Biochemist: The target is a tail fiber assembly protein from Yersiniaceae: MYQRALAGDYGVVSVCPDDGNYYEWDCSGWVLARTHAELEQEADEYKKANLLTLAAEAIAPLQDAVDLAIATDSEKELITAWKKYRVLLMKIDIAQSPDIIWPVVPE

The starting binder is an antibody Fv, numbered sequentially along each chain: VH: QVQLVQSGAEVKKPGSSVKVSCKASGYTSTYLAINWVRQAPGQGLEWMGWIYPDEGITYYNPKFKGRVTITADKSTSTAYMELSSLRSEDTAVYYCARQGGYGALGYWGQGTTVTVSS VL: DIVMTQSPDSLAVSLGERATINCRSSQSLETSLGSNYLEWYQQKPGQPPKLLIYKASNRASGVPDRFSGSGSGTDFTLTISSLQAEDVAVYYCFHKRSFPETFGGGTKVEIK

Co-folded model of the target and the binder:
Amino acid sequence: MYQRALAGDYGVVSVCPDDGNYYEWDCSGWVLARTHAELEQEADEYKKANLLTLAAEAIAPLQDAVDLAIATDSEKELITAWKKYRVLLMKIDIAQSPDIIWPVVPE
Amino acid sequence: QVQLVQSGAEVKKPGSSVKVSCKASGYTSTYLAINWVRQAPGQGLEWMGWIYPDEGITYYNPKFKGRVTITADKSTSTAYMELSSLRSEDTAVYYCARQGGYGALGYWGQGTTVTVSS
Amino acid sequence: DIVMTQSPDSLAVSLGERATINCRSSQSLETSLGSNYLEWYQQKPGQPPKLLIYKASNRASGVPDRFSGSGSGTDFTLTISSLQAEDVAVYYCFHKRSFPETFGGGTKVEIK
Repeated sequence: MYQRALAGDYGVVSVCPDDGNYYEWDCSGWVLARTHAELEQEADEYKKANLLTLAAEAIAPLQDAVDLAIATDSEKELITAWKKYRVLLMKIDIAQSPDIIWPVVPE
Repeated sequence: QVQLVQSGAEVKKPGSSVKVSCKASGYTSTYLAINWVRQAPGQGLEWMGWIYPDEGITYYNPKFKGRVTITADKSTSTAYMELSSLRSEDTAVYYCARQGGYGALGYWGQGTTVTVSS
Repeated sequence: DIVMTQSPDSLAVSLGERATINCRSSQSLETSLGSNYLEWYQQKPGQPPKLLIYKASNRASGVPDRFSGSGSGTDFTLTISSLQAEDVAVYYCFHKRSFPETFGGGTKVEIK
């Protein structure tokens, strides 16, 4: 949190901009180091990784039931839905951040 | 700027439940996760779980699975954490934290003290 | 579960001197793309934690450059190159490589 009291009138004291971008101090002022868009792309990379992990955890026991030929019809439908979800996640292009359309989570 | 404001302190009896709220203001993105982290007196930090509010997807630390429920109300920019079947060891400060642009926990609430005593 | 072990538990350092905090994970935090999902948080008494470092070595916005993170795989270090009075705090490492996400036990840094 920056106090405006430290940022006096023009040319006296600089306050780090609070516009969602990342700035570094270079001995004479705040310099833009990373844009808001670049920071959001990193957050979306992490979200993709989280959702892929979630899908893998959902699929694993269902796949075991299928492999052992004991899966119910509903389990077969569910594994298909989770596998489709995982494929859609894998196809997400993080360069599209922040305009990513996240696939709908299976029930 | 993003601010997370949590509900006030609570005193609870063993076996009851508590529901802590976390209201976001400022630049608020519902596609980023809200996390819950607790800290017992004199102890370290303990991750409880997260929610992605847009999708409604949650993940809970297995230590709390079955007792913790995390929800979000996008229309009010508020997340909730409910912990049931309270025990004395659940006495802690409970924090909400939202992912910042790095995917890391860049914004933290002020904390909510929950005291469980008979 | 990935276990995060911090050392030392506490550290006393003279003003202006270097403080070094170590964090070891029981499994690699490195992804196939070479990113290490390890974060460092600072917590002062009575305050919520504050993010210092993400992805092992990147400073969060507004964090002074005396703070640096290094390491990869299972061994990570937070360095404070010239300790200031305001750096007295407990420091936590935190991983997000897999679920559950876990914190280290914390390292208390004090002025000698």

How does it sit?

Structural biologist: Each effect I describe rests on how a structure prediction rates the interface, so structures and outcomes alike are computed, not measured. The Fv lies along a target helix. Heavy-chain Gln99 and light-chain Tyr37, Lys96 and Glu101 surround target Tyr46. Heavy-chain Tyr52 rests against target Lys47 and hydrogen-bonds to target Asn50. Salt bridges join heavy-chain Glu55 to target Lys47 and light-chain Lys55 to target Glu45.

Biochemist: What does heavy-chain I57V do to affinity?

Structural biologist: No discernible effect is predicted. The pose shifts, but valine still reaches target Leu51 and Val105 from CDR-H2, so isoleucine's extra carbon seems dispensable. The starting design remains the current lead.

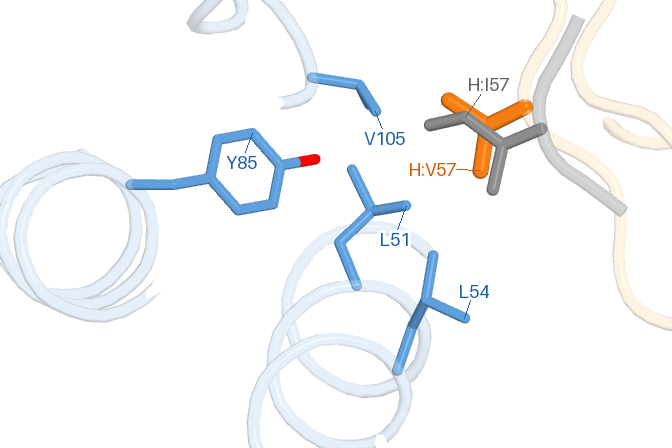
Heavy-chain I57V near target Leu51 and Val105, with the old side chain gray, the new one orange and target residues blue. Here and below, any dashes link polar atoms that lie close in one sampled model; the discussion ignores those that don't recur across predictions.

Biochemist: Is heavy-chain S29G/Y59L/Y102F a stronger or weaker binder than the current lead?

Structural biologist: Stronger, by prediction, and it becomes the current lead. In CDR-H3, Tyr102 only grazes the target, whereas Phe102 settles against target Tyr22 and Leu39, a patch that may prefer a ring without a hydroxyl. In CDR-H2, Leu59 keeps contact with target Glu57 but gives up tyrosine's hydrogen bond to it and its packing against target Leu54. Heavy-chain position 29 makes no steady contact either way. The pose shifts, and light-chain Glu39 gains a hydrogen bond to target Tyr46. No single edit can take the credit.

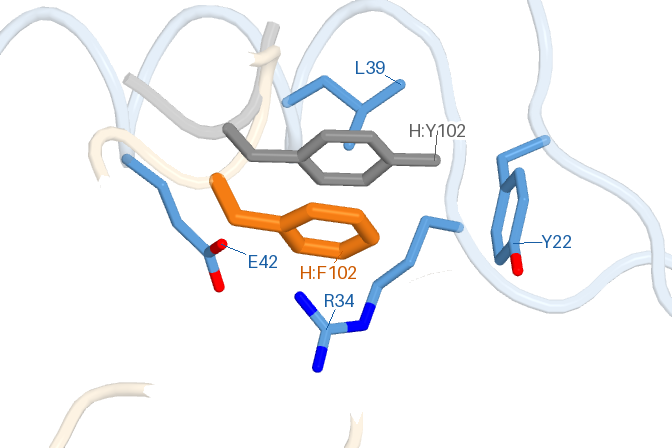
Heavy-chain Y102F with target Tyr22, Arg34, Leu39 and Glu42.

Biochemist: Should light-chain F99L go into affinity maturation?

Structural biologist: It's optional, as predicted binding is unaffected. Phe99 in CDR-L3 touches target Thr53 and Glu57, while leucine keeps only Glu57. Heavy-chain Leu59 picks up target Thr53 and Leu54, perhaps compensating. The current lead stands.

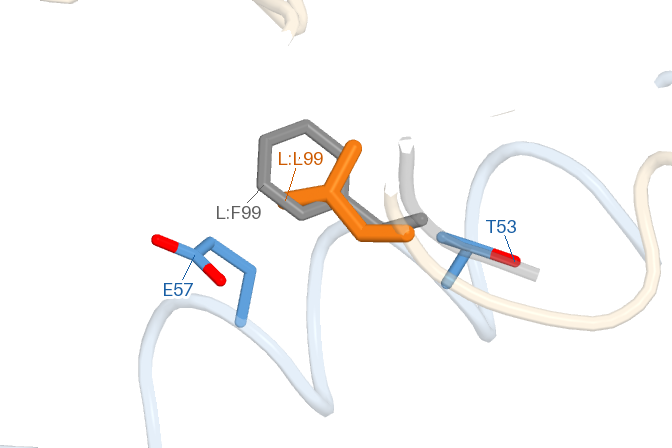
Light-chain F99L beside target Thr53 and Glu57.

Biochemist: I'm wondering about heavy-chain Y31I/Y52F/E55Y. Worth it?

Structural biologist: Probably not; binding is predicted to fall sharply, and the variant can't be placed reliably. In the current lead, heavy-chain Tyr31 just brushes target Lys47, but the other two positions make polar contacts. Phenylalanine lacks the hydroxyl for bonding to target Asn50, and tyrosine lacks the charge for pairing with target Lys47. Either loss could matter, and none of these edits is kept.

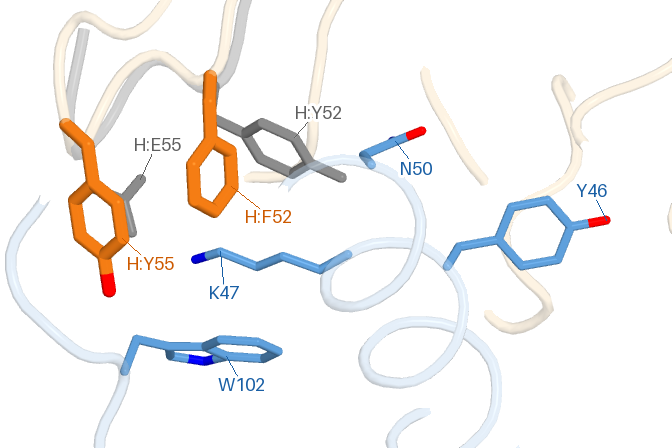
Heavy-chain Y52F/E55Y laid onto the earlier pose, near target Lys47 and Asn50.

Biochemist: Is light-chain K96S an improvement over the current lead?

Structural biologist: No, it's a predicted step backward, so lysine stays. Its long side chain lies against target Tyr46 from CDR-L3, and serine hardly reaches that ring, which suggests length matters. Light-chain Tyr54 also loses its hold on target Glu42.

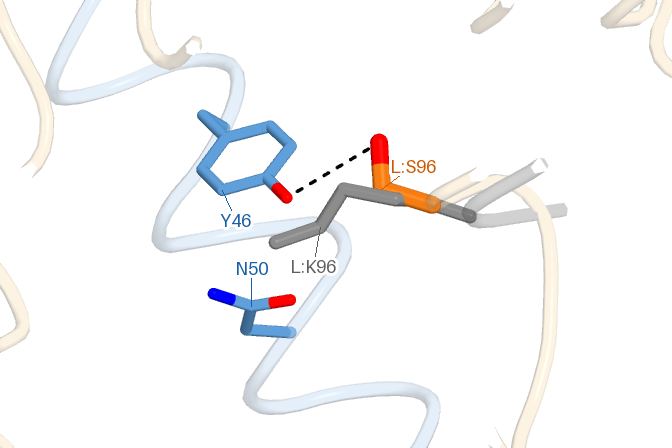
Light-chain K96S with target Tyr46 and Asn50.

Biochemist: How does heavy-chain L32N/Y52N with light-chain F99Y affect affinity?

Structural biologist: Predicted affinity drops greatly, and the variant is set aside with no trustworthy pose. Heavy-chain Leu32 only skims target Ala43 beforehand, and light-chain position 99 keeps a ring. Asparagine at heavy-chain position 52 removes the ring lying against target Lys47 and Asn50, a plausible cause that this combination can't isolate.

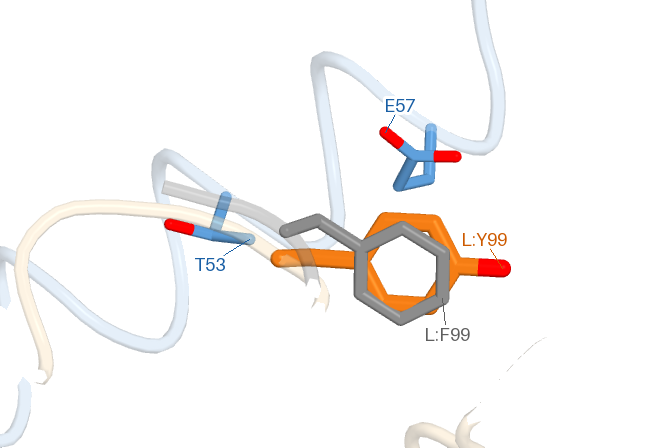
Light-chain F99Y laid onto the earlier pose, beside target Thr53 and Glu57.

Biochemist: Does heavy-chain Y31H/G101K/G103F bind more strongly or more weakly?

Structural biologist: Far more weakly in the prediction, so the current lead holds. Its two CDR-H3 glycines sit lightly against the helix around target Glu42 and Ala43, where large side chains might crowd the interface or distort the loop. Without a dependable pose, and with heavy-chain Tyr31 also replaced, that remains an inference.

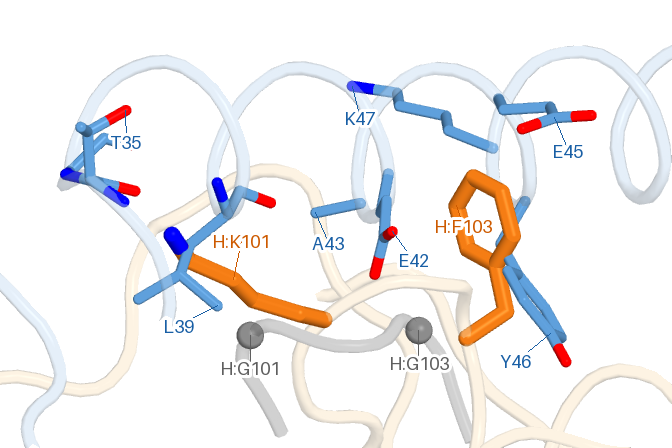
Heavy-chain G101K/G103F laid onto the earlier pose, near target Leu39, Glu42, Ala43 and Tyr46.

Biochemist: Does heavy-chain G103D with light-chain L33S/F99Y belong in affinity maturation?

Structural biologist: No, it seems to undermine modelled binding badly. Heavy-chain Asp103 ends up grazing target Tyr22 and Arg34 instead of the helix, possibly repelled by target Glu42. The pose shifts, and light-chain Glu39 loses its bond to target Tyr46. Light-chain Tyr99 keeps phenylalanine's contacts, and light-chain position 33 has no steady partner before or after.

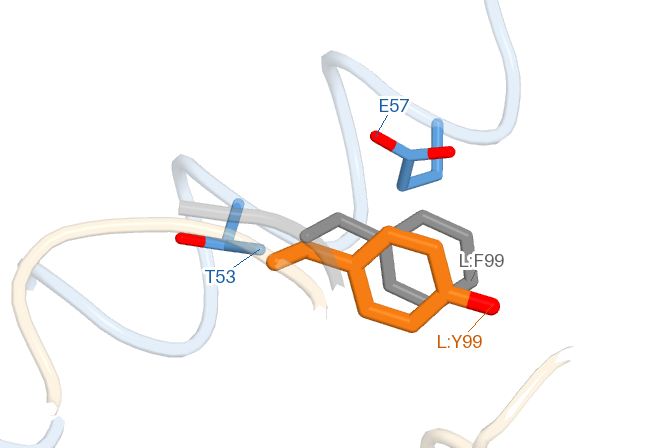
Light-chain F99Y with target Thr53 and Glu57.

Biochemist: Is heavy-chain A104D worth making?

Structural biologist: Probably, yes. A gain in binding is predicted, making this the current lead. Alanine in CDR-H3 scarcely meets target Tyr46, while the longer aspartate packs against it. Light-chain Lys96 also gains a hydrogen bond to target Asn50, although light-chain Tyr54 lets go of target Glu42. A closer fit around that target ring may explain the gain.

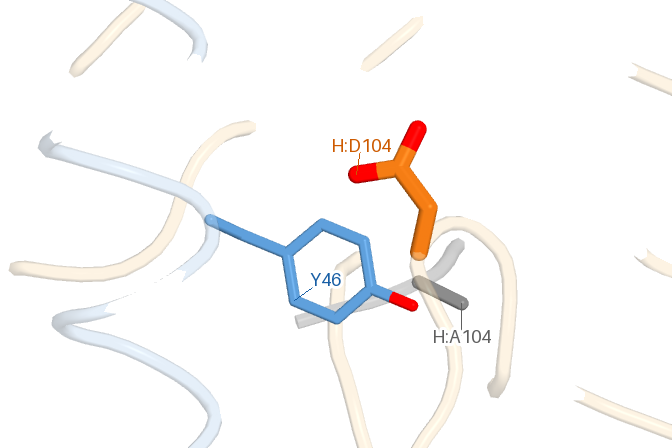
Heavy-chain A104D beside target Tyr46.

Biochemist: Does light-chain K55Y improve on the current lead?

Structural biologist: No, it's a large computed step backward and isn't kept. Lys55 in CDR-L2 forms the salt bridge to target Glu45, whereas neutral tyrosine merely brushes target Arg34. Heavy-chain Asp104 also comes away from target Tyr46. The positive charge appears important here.

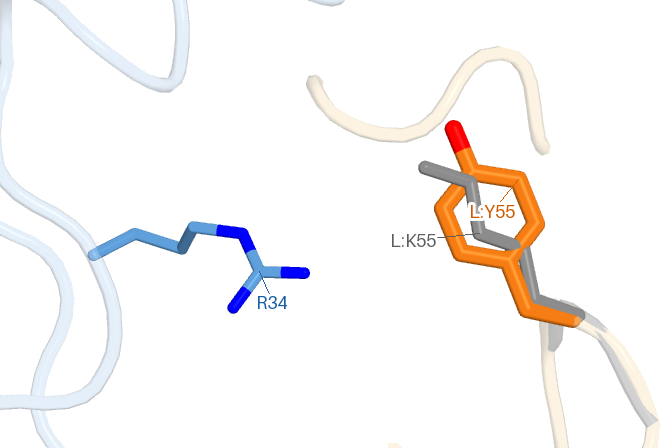
Light-chain K55Y near target Arg34, with the old binder laid onto the new pose.

Biochemist: What is the effect of heavy-chain T28L with light-chain N58D/F99L?

Structural biologist: Predicted affinity increases, and all three edits enter the current lead. Thr28 in CDR-H1 has no steady contact, but leucine offers a larger nonpolar surface to target Leu39 and Glu40. Nearby, heavy-chain Tyr27 meets target Leu39, and heavy-chain Tyr31 hydrogen-bonds to target Asp44 and Trp102. Light-chain position 58 has no steady contact either way, and light-chain Leu99 keeps target Glu57 but loses Thr53. The contacts point toward T28L, though no variant tests it alone.

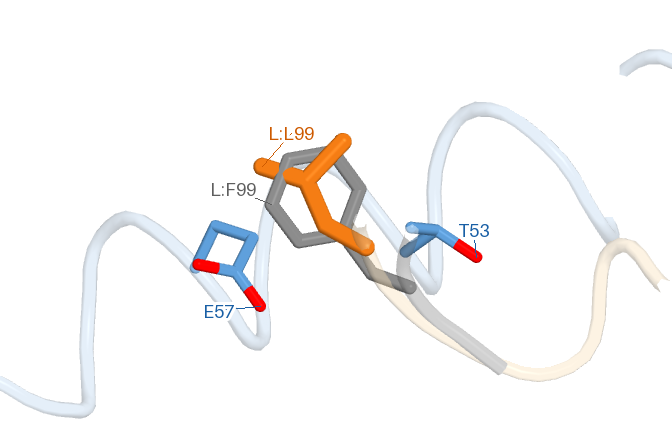
Light-chain F99L with target Thr53 and Glu57.

Biochemist: On this background, is light-chain K96S stronger or weaker?

Structural biologist: Weaker again, by prediction, so lysine is retained. Its hydrogen bond to target Asn50 disappears, leaving serine in faint contact with target Tyr46. The pose shifts, and heavy-chain Leu28 leaves target Leu39 and Glu40. Lysine's reach seems useful in both backgrounds.

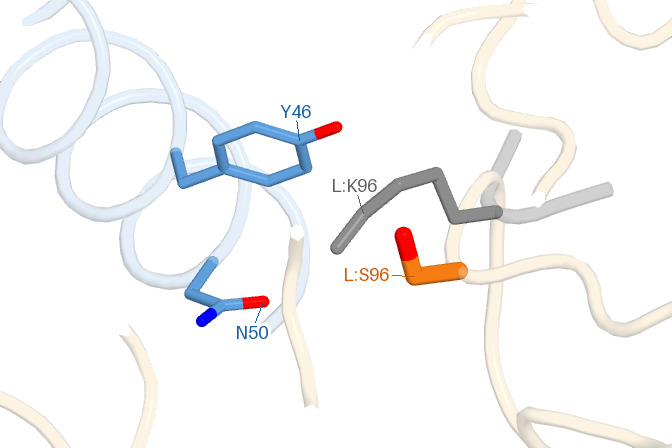
Light-chain K96S near target Tyr46 and Asn50.

Biochemist: Should affinity maturation include light-chain S61Y?

Structural biologist: It's optional; modelled binding seems unchanged, and the current lead keeps serine. Ser61 in CDR-L2 touches target Tyr22 and hydrogen-bonds to target Glu24. Tyrosine preserves only the packing, so that bond appears either dispensable or offset by the larger ring.

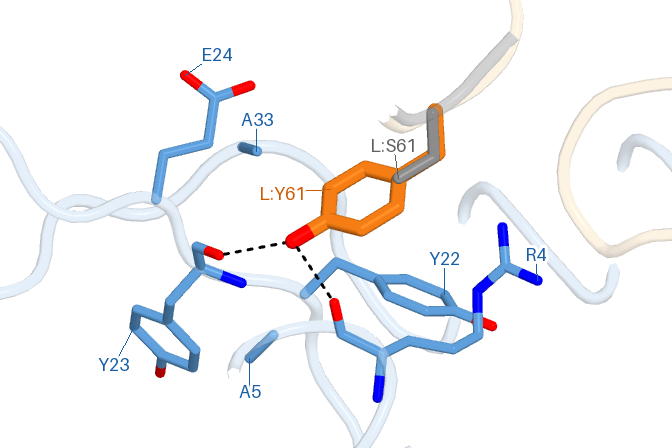
Light-chain S61Y near target Tyr22 and Glu24, with the old binder laid onto the new pose.

Biochemist: What about heavy-chain I57V/G101Y with light-chain K96S? Worthwhile?

Structural biologist: Probably not; a steep fall in binding is predicted. Heavy-chain Gly101 makes a backbone hydrogen bond with target Arg34, while tyrosine there bonds to the backbone of target Ala43 and covers target Leu39 and Glu40. Heavy-chain Leu28 loses those same two residues as the pose shifts, so the loops may compete for one patch. Light-chain Ser96 bonds to target Tyr46 instead of Asn50, and heavy-chain Val57 trades target Leu51 for Leu54. K96S is already unfavorable alone, so G101Y can't take all the blame. Nothing carries forward.

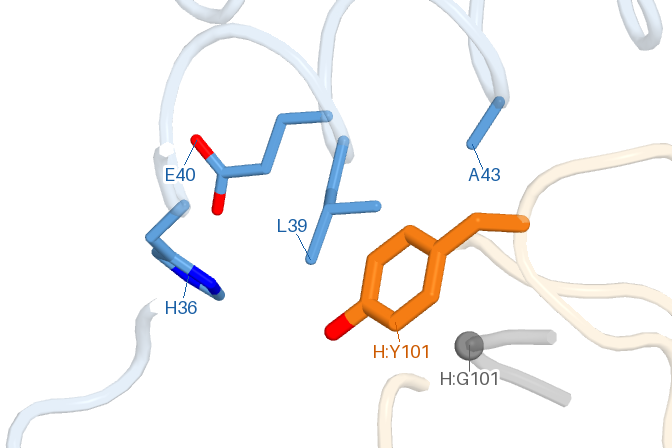
Heavy-chain G101Y near target Leu39, Glu40 and Ala43, with the old binder laid onto the new pose.

Biochemist: Is light-chain L33Y an improvement?

Structural biologist: No, it's predicted to be on par, and leucine stays. In the current lead, Leu33 in CDR-L1 lies against target Lys48 and Met90. Tyrosine meets target Leu52 instead, apparently an even exchange of packing.

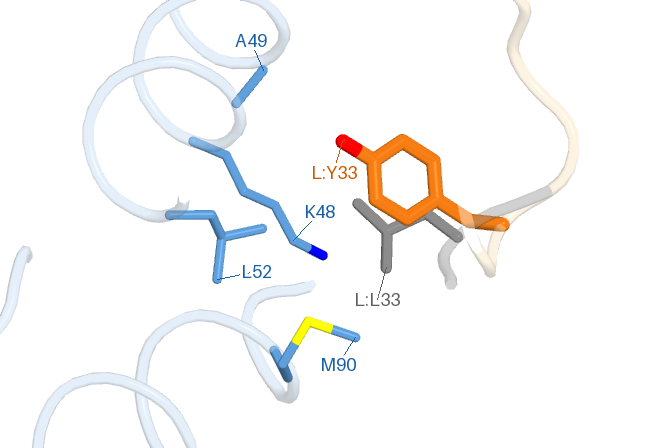
Light-chain L33Y with target Lys48, Leu52 and Met90.

Biochemist: How does heavy-chain Y52W change affinity?

Structural biologist: Computed affinity decreases sharply, and no reliable pose emerges, so the edit is dropped. Heavy-chain Tyr52 both packs against target Lys47 and Asn50 and hydrogen-bonds to the latter. Tryptophan is bulkier and lacks the hydroxyl, so being aromatic seems insufficient here.

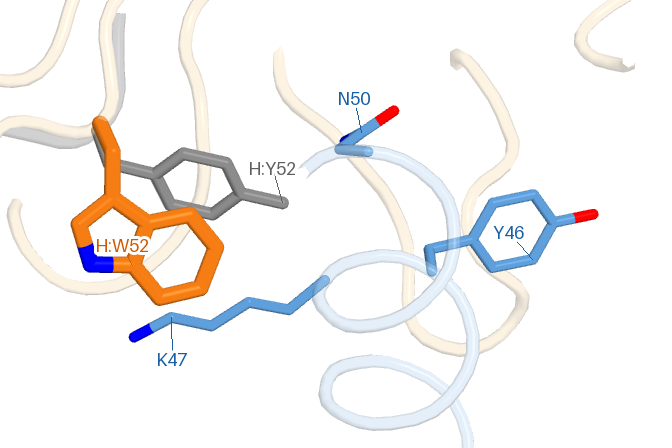
Heavy-chain Y52W laid onto the earlier pose, near target Tyr46, Lys47 and Asn50.

Biochemist: Which design comes out best overall?

Structural biologist: The one carrying heavy-chain T28L/S29G/Y59L/Y102F/A104D and light-chain N58D/F99L. It is predicted to bind far better than the start, with a confidently modelled interface.

Its sequence is: VH: QVQLVQSGAEVKKPGSSVKVSCKASGYLGTYLAINWVRQAPGQGLEWMGWIYPDEGITLYNPKFKGRVTITADKSTSTAYMELSSLRSEDTAVYYCARQGGFGDLGYWGQGTTVTVSS VL: DIVMTQSPDSLAVSLGERATINCRSSQSLETSLGSNYLEWYQQKPGQPPKLLIYKASDRASGVPDRFSGSGSGTDFTLTISSLQAEDVAVYYCFHKRSLPETFGGGTKVEIK

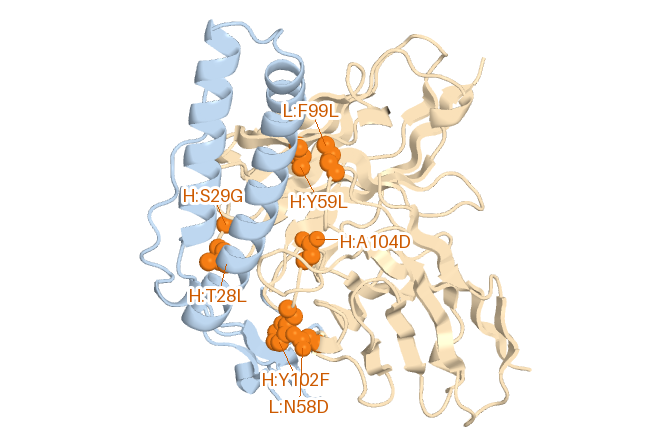
The whole final complex, with the target pale blue, the binder pale orange and side chains that differ from the start as orange spheres.

Biochemist: So what does this target want from a binder?

Structural biologist: The predictions favor close packing along its helix, secured by specific polar contacts. Single edits give the clearest support to heavy-chain Tyr52 against target Lys47 and Asn50, light-chain Lys55 opposite target Glu45, light-chain Lys96 reaching target Tyr46 or Asn50, and heavy-chain Asp104 against target Tyr46.

Combined edits suggest, less firmly, a nonpolar heavy-chain Leu28 by target Leu39, an aromatic heavy-chain Phe102 by target Tyr22, and an acidic heavy-chain Glu55 facing target Lys47. Heavy-chain position 57 tolerates valine, and light-chain positions 33 and 61 tolerate tyrosine.

The predictions disfavor replacing heavy-chain Tyr52, removing the charge of light-chain Lys55 or shortening light-chain Lys96. They also lean toward keeping heavy-chain Gly101 and Gly103, since every variant with bulk or charge there fares far worse, though always alongside other edits.